# Tuning a nanobody against a YlxR domain-containing protein

The target is a YlxR domain-containing protein: MSGRTRARACPERTCVGCRERAVKADLLRIVAIKDACVPDPRGTLPGRGAYVHPSPVCLDQAVRRRAFTRALRAPGALDTKALRQHVERTMVAEQATR

The starting nanobody, numbered sequentially rather than by an antibody scheme, is: QVQLVESGGGLVQPGGSLRLSCAASGFTFKYASMNWYRQVPGQGLEWVTSISTLGVTAYADSVKGRFTVSRDNPKSTVSLQMNSLKPEDTGVYYCMAKIYSRVRSDHWGQGTQVTVSS

Predicted starting complex, target first:
Amino acid sequence: MSGRTRARACPERTCVGCRERAVKADLLRIVAIKDACVPDPRGTLPGRGAYVHPSPVCLDQAVRRRAFTRALRAPGALDTKALRQHVERTMVAEQATR
Amino acid sequence: QVQLVESGGGLVQPGGSLRLSCAASGFTFKYASMNWYRQVPGQGLEWVTSISTLGVTAYADSVKGRFTVSRDNPKSTVSLQMNSLKPEDTGVYYCMAKIYSRVRSDHWGQGTQVTVSS
Repeated sequence: MSGRTRARACPERTCVGCRERAVKADLLRIVAIKDACVPDPRGTLPGRGAYVHPSPVCLDQAVRRRAFTRALRAPGALDTKALRQHVERTMVAEQATR
Repeated sequence: QVQLVESGGGLVQPGGSLRLSCAASGFTFKYASMNWYRQVPGQGLEWVTSISTLGVTAYADSVKGRFTVSRDNPKSTVSLQMNSLKPEDTGVYYCMAKIYSRVRSDHWGQGTQVTVSS
């Protein structure tokens, strides 16, 4: 005997770094603005997005594979400095509790 | 096998300085954020400072301006320079690595005693 009601599915996306599917809420959305990867943690920026775990391993894998350029359909190389800084700051903010 | 070994603790007078070190092995050090915690007698475990994989730092308000964390990735070490020490800094200091791999994991050292007393 089973109920017909199912829990609402959580949206999933593929991390462009590790290529694994994950719950969208666990991933960082990235958009291309000019020639840079811009982190979009609130998901409010317009345009095509790519998703990556906010993790140095997944960032390094994505950069090495040129995954952001491909996923965002950018015409050339994208600067990832701001994205990297965002992720690095998040690491220490997670430990600093108030 | 992940190992974290703290050293540099000891007895020091108020106003003095100590430098703690944490030697890491058994994992890819550059993919870990490194953290210092302390256990003060009669209190819970307290976060002291963190340093990210590329060197971004954060400090508890009680130690800002007195403590400096640093890391040396080629040597797989993290250090804590503690200046202007106060009796309330007394406690056991633990190094903790948060390893960012396919399975995120936290690893703790054994601790080193710091005593600030006249």

All structures and binding effects here are computed predictions, not measurements.

## Round 1: L54E

The starting design is our reference. Its CDR2 residue Leu54 rests against target Arg84 and Glu88, hydrogen-bonding to the latter through its backbone. Would L54E leave predicted binding unaffected?

No, binding is predicted to rise, and this variant becomes the reference. Glu54 keeps the same contacts while bringing a like charge near Glu88. Attraction to Arg84 may compensate, but no salt bridge appears, so the contacts leave the gain unexplained.

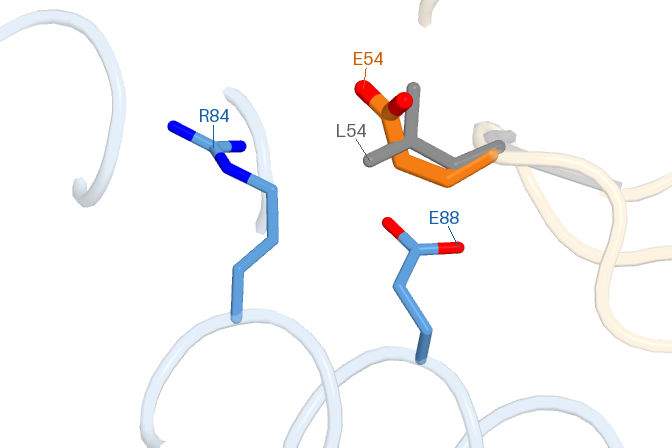
L54E beside target Arg84 and Glu88, with the old side chain gray, the new one orange and target residues blue. In every panel, a dashed line is a polar contact in that particular model; the discussion ignores those that don't recur across predictions.

## Round 2: S52G/K98R

Binder Ser52, in CDR2, hydrogen-bonds to target Glu88 and touches Met91. Binder Lys98, in CDR3, grazes target Gln95. Is predicted binding preserved in S52G/K98R?

No, it is sharply reduced. Arg98 settles against Gln95, but Gly52 only brushes Glu88 and Val92. Binder Gly55 and Val56 gain backbone bonds to Glu88, while binder Tyr37 loses its bond to Gln95. Removing the serine hydroxyl may unsettle CDR2, though either swap could be responsible.

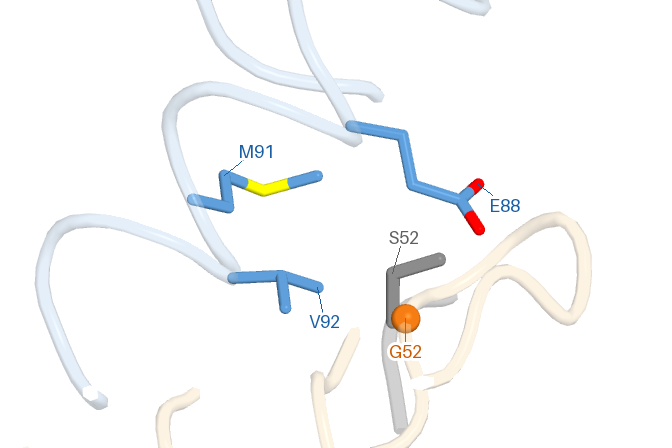
S52G with target Glu88, Met91 and Val92.

## Round 3: A58L/V103T

Binder Ala58, in CDR2, lies against target Val92, while Val103 in CDR3 has no lasting contact. Would A58L/V103T be a predicted gain or loss for binding?

A gain, and both swaps join the reference. Leu58 still meets Val92, Thr103 stays clear of the target, and binder Ser50 loses contact with target Gln95. Leucine plausibly covers the hydrophobic valine more fully, but the threonine may contribute too.

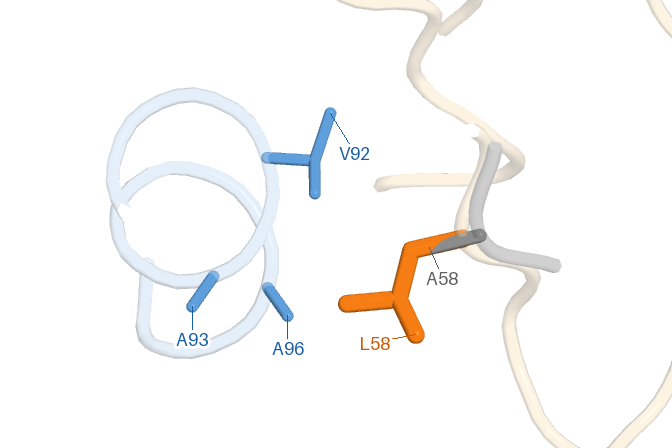
A58L with target Val92, Ala93 and Ala96.

## Round 4: S33L/S105K

Binder Ser33, in CDR1, just reaches target Met91, and Ser105 in CDR3 makes no consistent contact. Is S33L/S105K predicted to be a better binder, a worse one or equivalent?

A worse one, so the reference stands. Leu33 nestles against Met91 and Gln95, and Lys105 stays out of contact. However, binder Asn35 and Tyr37 let go of Gln95, and binder Ser52 leaves Met91. Those losses may outweigh the added packing, and we cannot assign them to either swap.

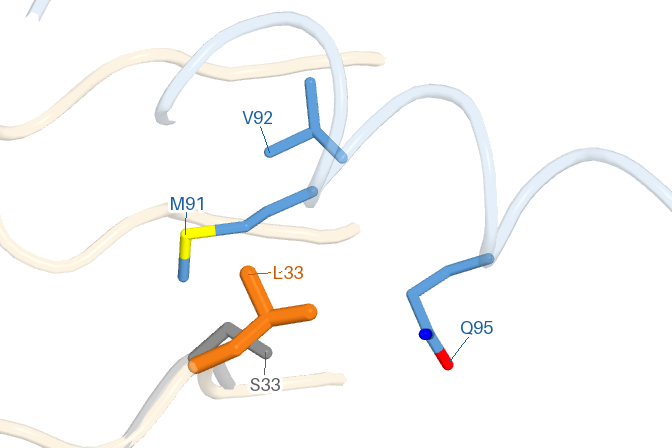
S33L with target Met91, Val92 and Gln95.

## Round 5: S52G/Y100F

Binder Ser52 holds target Glu88 and Met91, while Tyr100 in CDR3 covers target Ser55, Pro56 and Met91. How does predicted binding shift, if at all, with S52G/Y100F?

It shifts steeply downward. Phe100 retains Pro56 and Met91 but not Ser55. Gly52 again makes only glancing contact, and although binder Gly55 and Val56 bond to Glu88, binder Thr53 stops doing so. Both pairs containing S52G fare badly, which suggests that the serine matters without isolating it.

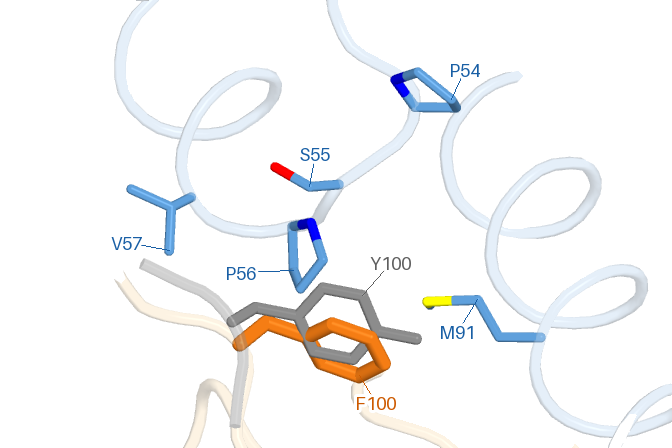
Y100F with target Pro54, Ser55, Pro56, Val57 and Met91.

## Round 6: T53Q/S101F

Binder Thr53, in CDR2, sits against target Pro56 and Met91 and bonds to Glu88 through both backbone and side chain. Binder Ser101, in CDR3, skims target Ser55 and Val57. Does T53Q/S101F give better predicted affinity than the reference?

No, much poorer. The variant cannot be placed reliably on the target, so its contacts are unknown. Both replacements are larger, and glutamine may be too long for the niche where threonine supplies a methyl and a hydroxyl.

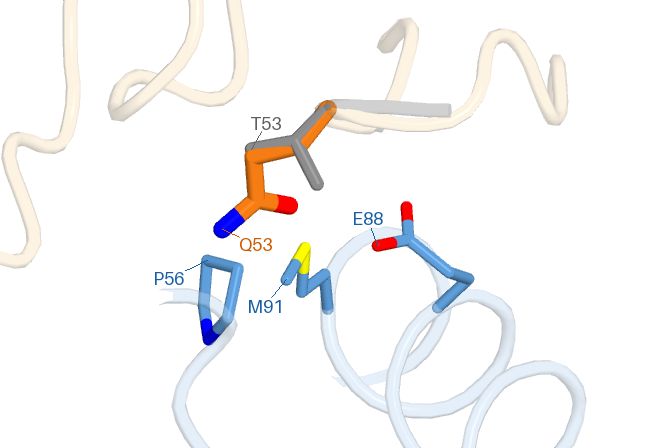
T53Q laid onto the reference pose, with target Pro56, Glu88 and Met91.

## Round 7: T53K/R102H

Binder Thr53 links target Pro56, Met91 and Glu88, and Arg102 in CDR3 forms a salt bridge with target Glu20. Is it true that T53K/R102H would leave predicted binding unchanged?

No, it would drop heavily, and no trustworthy binding arrangement emerges. Lysine might seem a natural partner for Glu88, but like glutamine it may not fit here. Histidine, shorter than arginine and mostly neutral, probably also gives up the salt bridge.

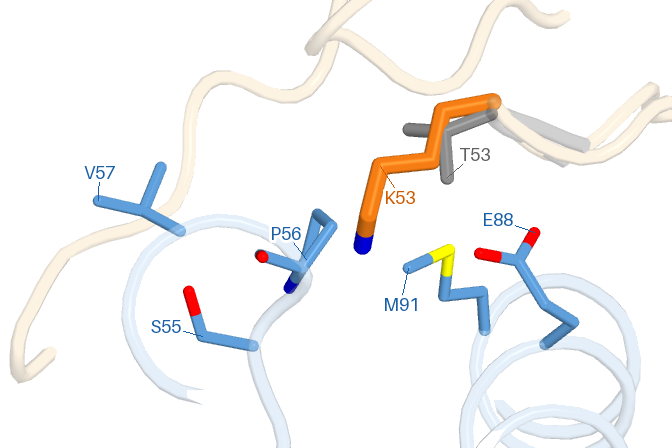
T53K laid onto the reference pose, with target Ser55, Pro56, Val57, Glu88 and Met91.

## Round 8: Y31F/S52N

Binder Tyr31, in CDR1, lies across target Pro56, Val57 and Asp60 and hydrogen-bonds to the aspartate. Binder Ser52 bonds to target Glu88. Does predicted binding survive Y31F/S52N?

No, it is greatly reduced, and the variant's position is uncertain. Phenylalanine lacks the hydroxyl for Asp60, and asparagine may be too bulky to reproduce serine's bond. Either could account for the result.

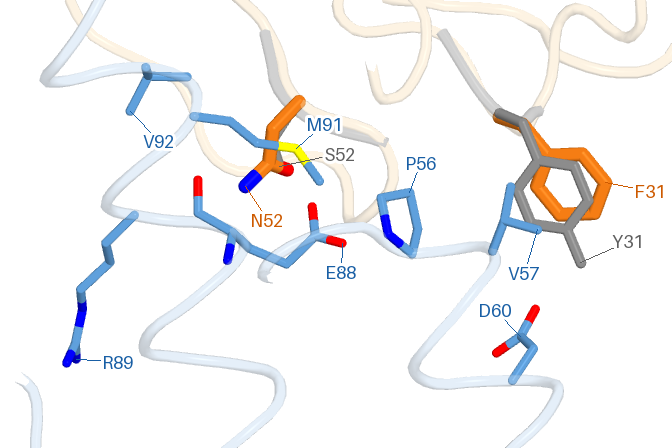
Y31F/S52N laid onto the reference pose, with target Pro56, Val57, Asp60, Glu88, Met91 and Val92.

## Round 9: S33K/R104Y

Binder Ser33 lightly touches target Met91. Binder Arg104, in CDR3, bonds to the backbone of target Pro54 and forms a salt bridge with Glu94. Would S33K/R104Y be a gain or a loss for modelled binding?

A large loss, with no dependable placement. Lysine would put a charge beside hydrophobic Met91, and tyrosine cannot form arginine's salt bridge, so both are plausible causes.

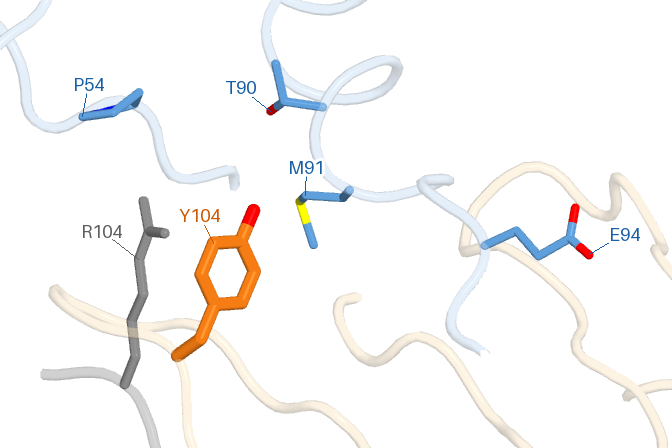
R104Y with target Pro54, Thr90, Met91 and Glu94.

## Round 10: I99N/T103Y

Neither Ile99 nor Thr103, both in the binder's CDR3, keeps in contact with the target. Should we expect I99N/T103Y to bind better, worse or equally well?

It is expected to bind worse. The new residues also stay off the target, yet binder Arg104 loses its salt bridge with target Glu94. Binder Tyr100 bonds to that glutamate instead, and binder Ser50 meets target Gln95. The effect is probably indirect, through the shape of the loop.

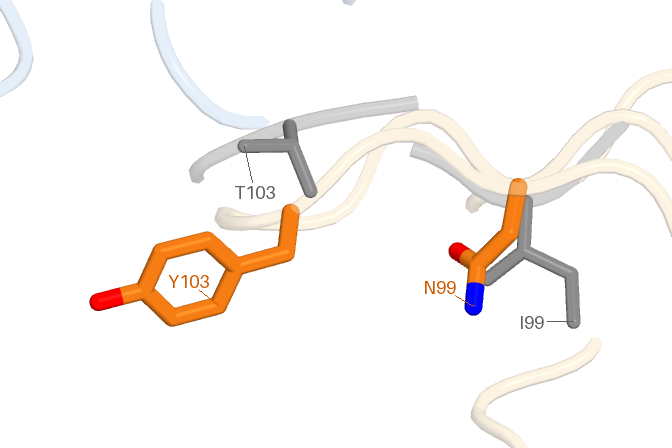
I99N/T103Y, with no target residue close enough to be drawn.

## Round 11: S50R/Y100V

Binder Ser50, in CDR2, rests on target Val92, and binder Tyr100 spans target Ser55, Pro56 and Met91. Which way, if either, does S50R/Y100V move predicted binding?

Far downward, leaving no convincing model of the complex. Arginine may crowd Val92 with a long, charged chain, while valine probably cannot cover the surface that the aromatic ring did.

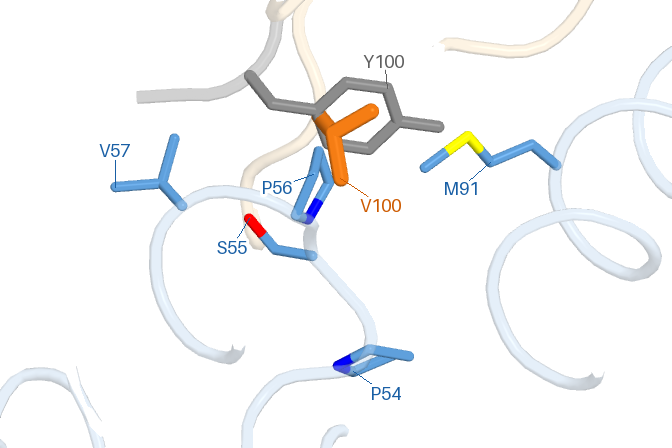
Y100V laid onto the reference pose, with target Pro54, Ser55, Pro56, Val57 and Met91.

## Round 12: Y31D/V56S

Binder Tyr31 contacts target Pro56, Val57 and Asp60, and binder Val56, in CDR2, leans on target Glu88 and Arg89. Does Y31D/V56S improve on the reference's predicted affinity?

No, it falls far short, and where the variant would sit is unclear. Aspartate removes the ring and would face Asp60 with a like charge. Serine offers less nonpolar surface than valine, which may add to the cost.

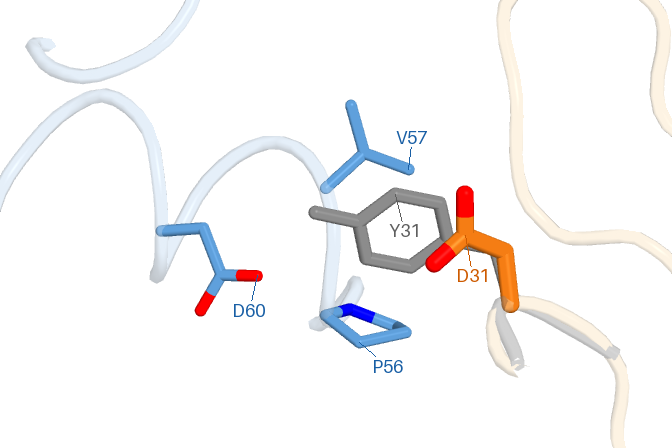
Y31D laid onto the reference pose, with target Pro56, Val57 and Asp60.

## Round 13: S33L/K98G

Binder Ser33 and Lys98 make only faint contact, with target Met91 and Gln95 respectively. Would S33L/K98G leave computed binding as it is?

No, binding is predicted to rise, and both swaps enter the reference. Leu33 fits against Met91 and Gln95, while Gly98 has no lasting contact. Binder Ser101 gains a backbone bond to target Ser55, and binder Arg102 reaches target Cys18 and His53. Binder Trp47 leaves Gln95, and binder Arg104 loses its bridge to target Glu94.

The same leucine accompanied a loss in round 4, so its partner swap matters. Glycine may make room for it or let CDR3 settle differently.

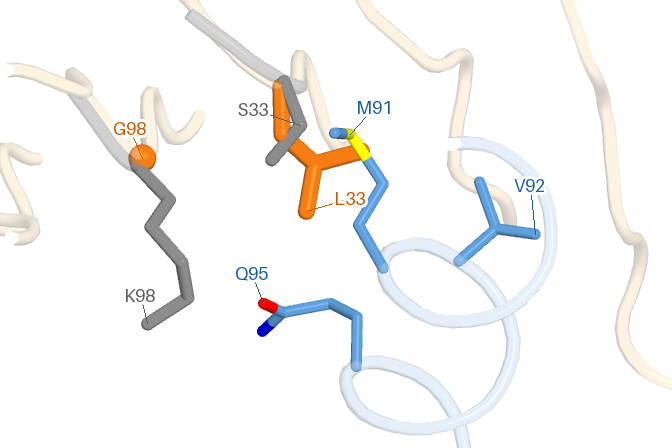
S33L/K98G with target Met91, Val92 and Gln95.

## Round 14: S50T/L58Y

Binder Ser50 and Leu58 both rest against target Val92. Is predicted binding maintained with S50T/L58Y?

No, it is much reduced. Tyr58 keeps hold of Val92, but Thr50 hardly reaches it. Binder Ser52 and Thr53 come away from target Met91, and Thr53 loses its backbone bond to Glu88. New contacts elsewhere, including binder Arg104's restored salt bridge, do not compensate. The added bulk may push CDR2 out of position.

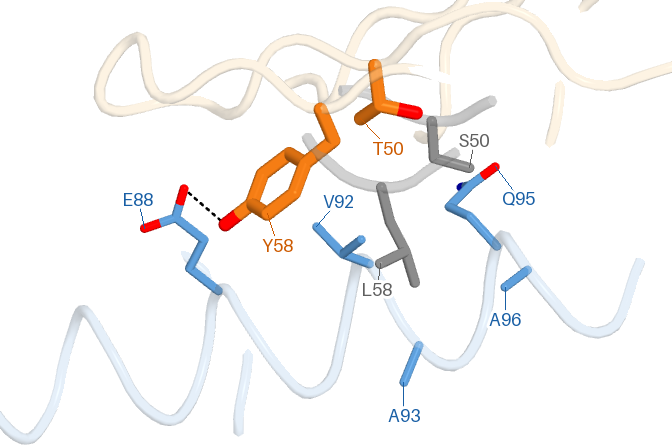
S50T/L58Y with target Glu88, Val92, Ala93, Gln95 and Ala96.

## Round 15: N35Y/S101A

Binder Asn35, in CDR1, touches target Gln95, and binder Ser101 bonds through its backbone to target Ser55. Is N35Y/S101A a predicted gain or loss for binding?

A large loss. Ala101 keeps the backbone bond, and Tyr35 bonds to the backbone of target Met91 and Glu94. Binder Tyr37 gains target Ala96, but binder Trp47 loses it. Binder Leu33 trades Gln95 for Val92, which binder Ser50 releases. The large ring may be shifting the binder along the helix, though the alanine could contribute.

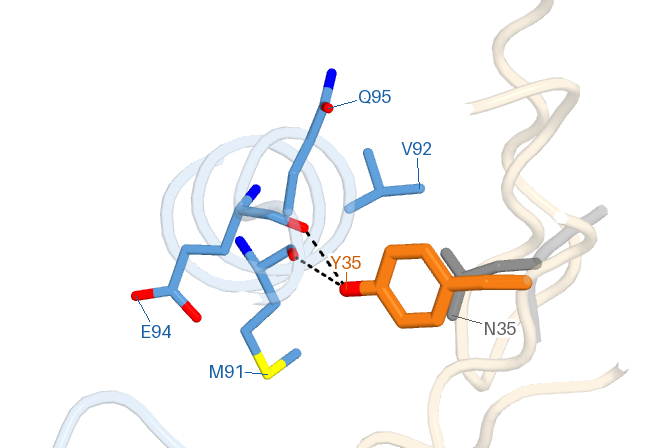
N35Y with target Met91, Val92, Glu94 and Gln95.

## Round 16: L33K

Binder Leu33 is tucked against target Met91 and Gln95. Is L33K predicted to make a better, worse or equivalent binder?

A far worse one, with no reliable fit to the target. This swap stands alone, so the loss belongs to position 33. Burying a charge beside Met91 is the likely cost, consistent with the lysine variant in round 9.

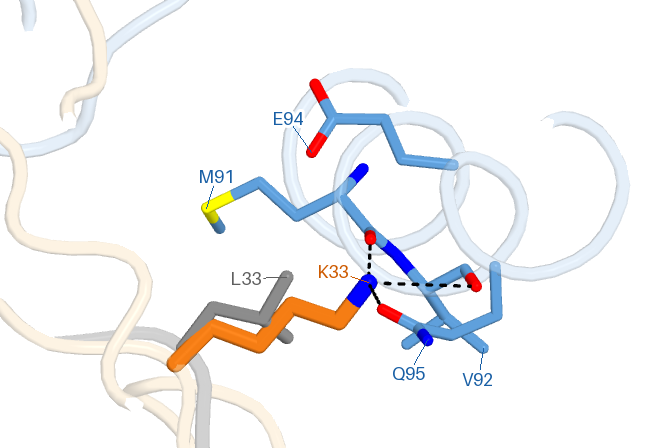
L33K with target Met91, Val92, Glu94 and Gln95.

## What this target wants from a binder

The best design is the round 13 variant, carrying S33L/L54E/A58L/K98G/V103T. It is predicted to bind far better than the start, with a confidently modelled interface.

Its sequence is: QVQLVESGGGLVQPGGSLRLSCAASGFTFKYALMNWYRQVPGQGLEWVTSISTEGVTLYADSVKGRFTVSRDNPKSTVSLQMNSLKPEDTGVYYCMAGIYSRTRSDHWGQGTQVTVSS

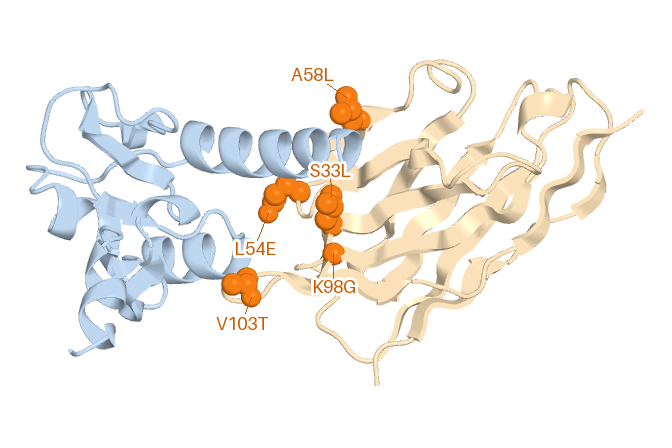
The final complex, with the target pale blue, the binder pale orange and side chains changed from the start as orange spheres.

Along the target helix bearing Glu88, Met91, Val92 and Gln95, the predictions favor small hydroxyl residues, binder Ser52 and Thr53, for bonding to Glu88, with Glu54 and Val56 alongside. They favor binder Leu33, paired with Gly98, against Met91, and Leu58 and a small Ser50 against Val92. Binder Asn35 and framework Tyr37 hold Gln95, and framework Trp47 meets Ala96.

Around target Pro56, they favor aromatic rings at binder positions 31 and 100, with Tyr31's hydroxyl reaching Asp60. The favored CDR3 also keeps charged partners: binder Arg102 for target Glu20, and binder Asp106 for target Arg98.

The predictions argue most directly against lysine at binder position 33. Paired swaps also caution against extra bulk at 35, 50, 52 and 53, glycine at 52, and losing either ring. Even CDR3 residues that never touch the target deserve care, since changing them can disturb their neighbors' contacts.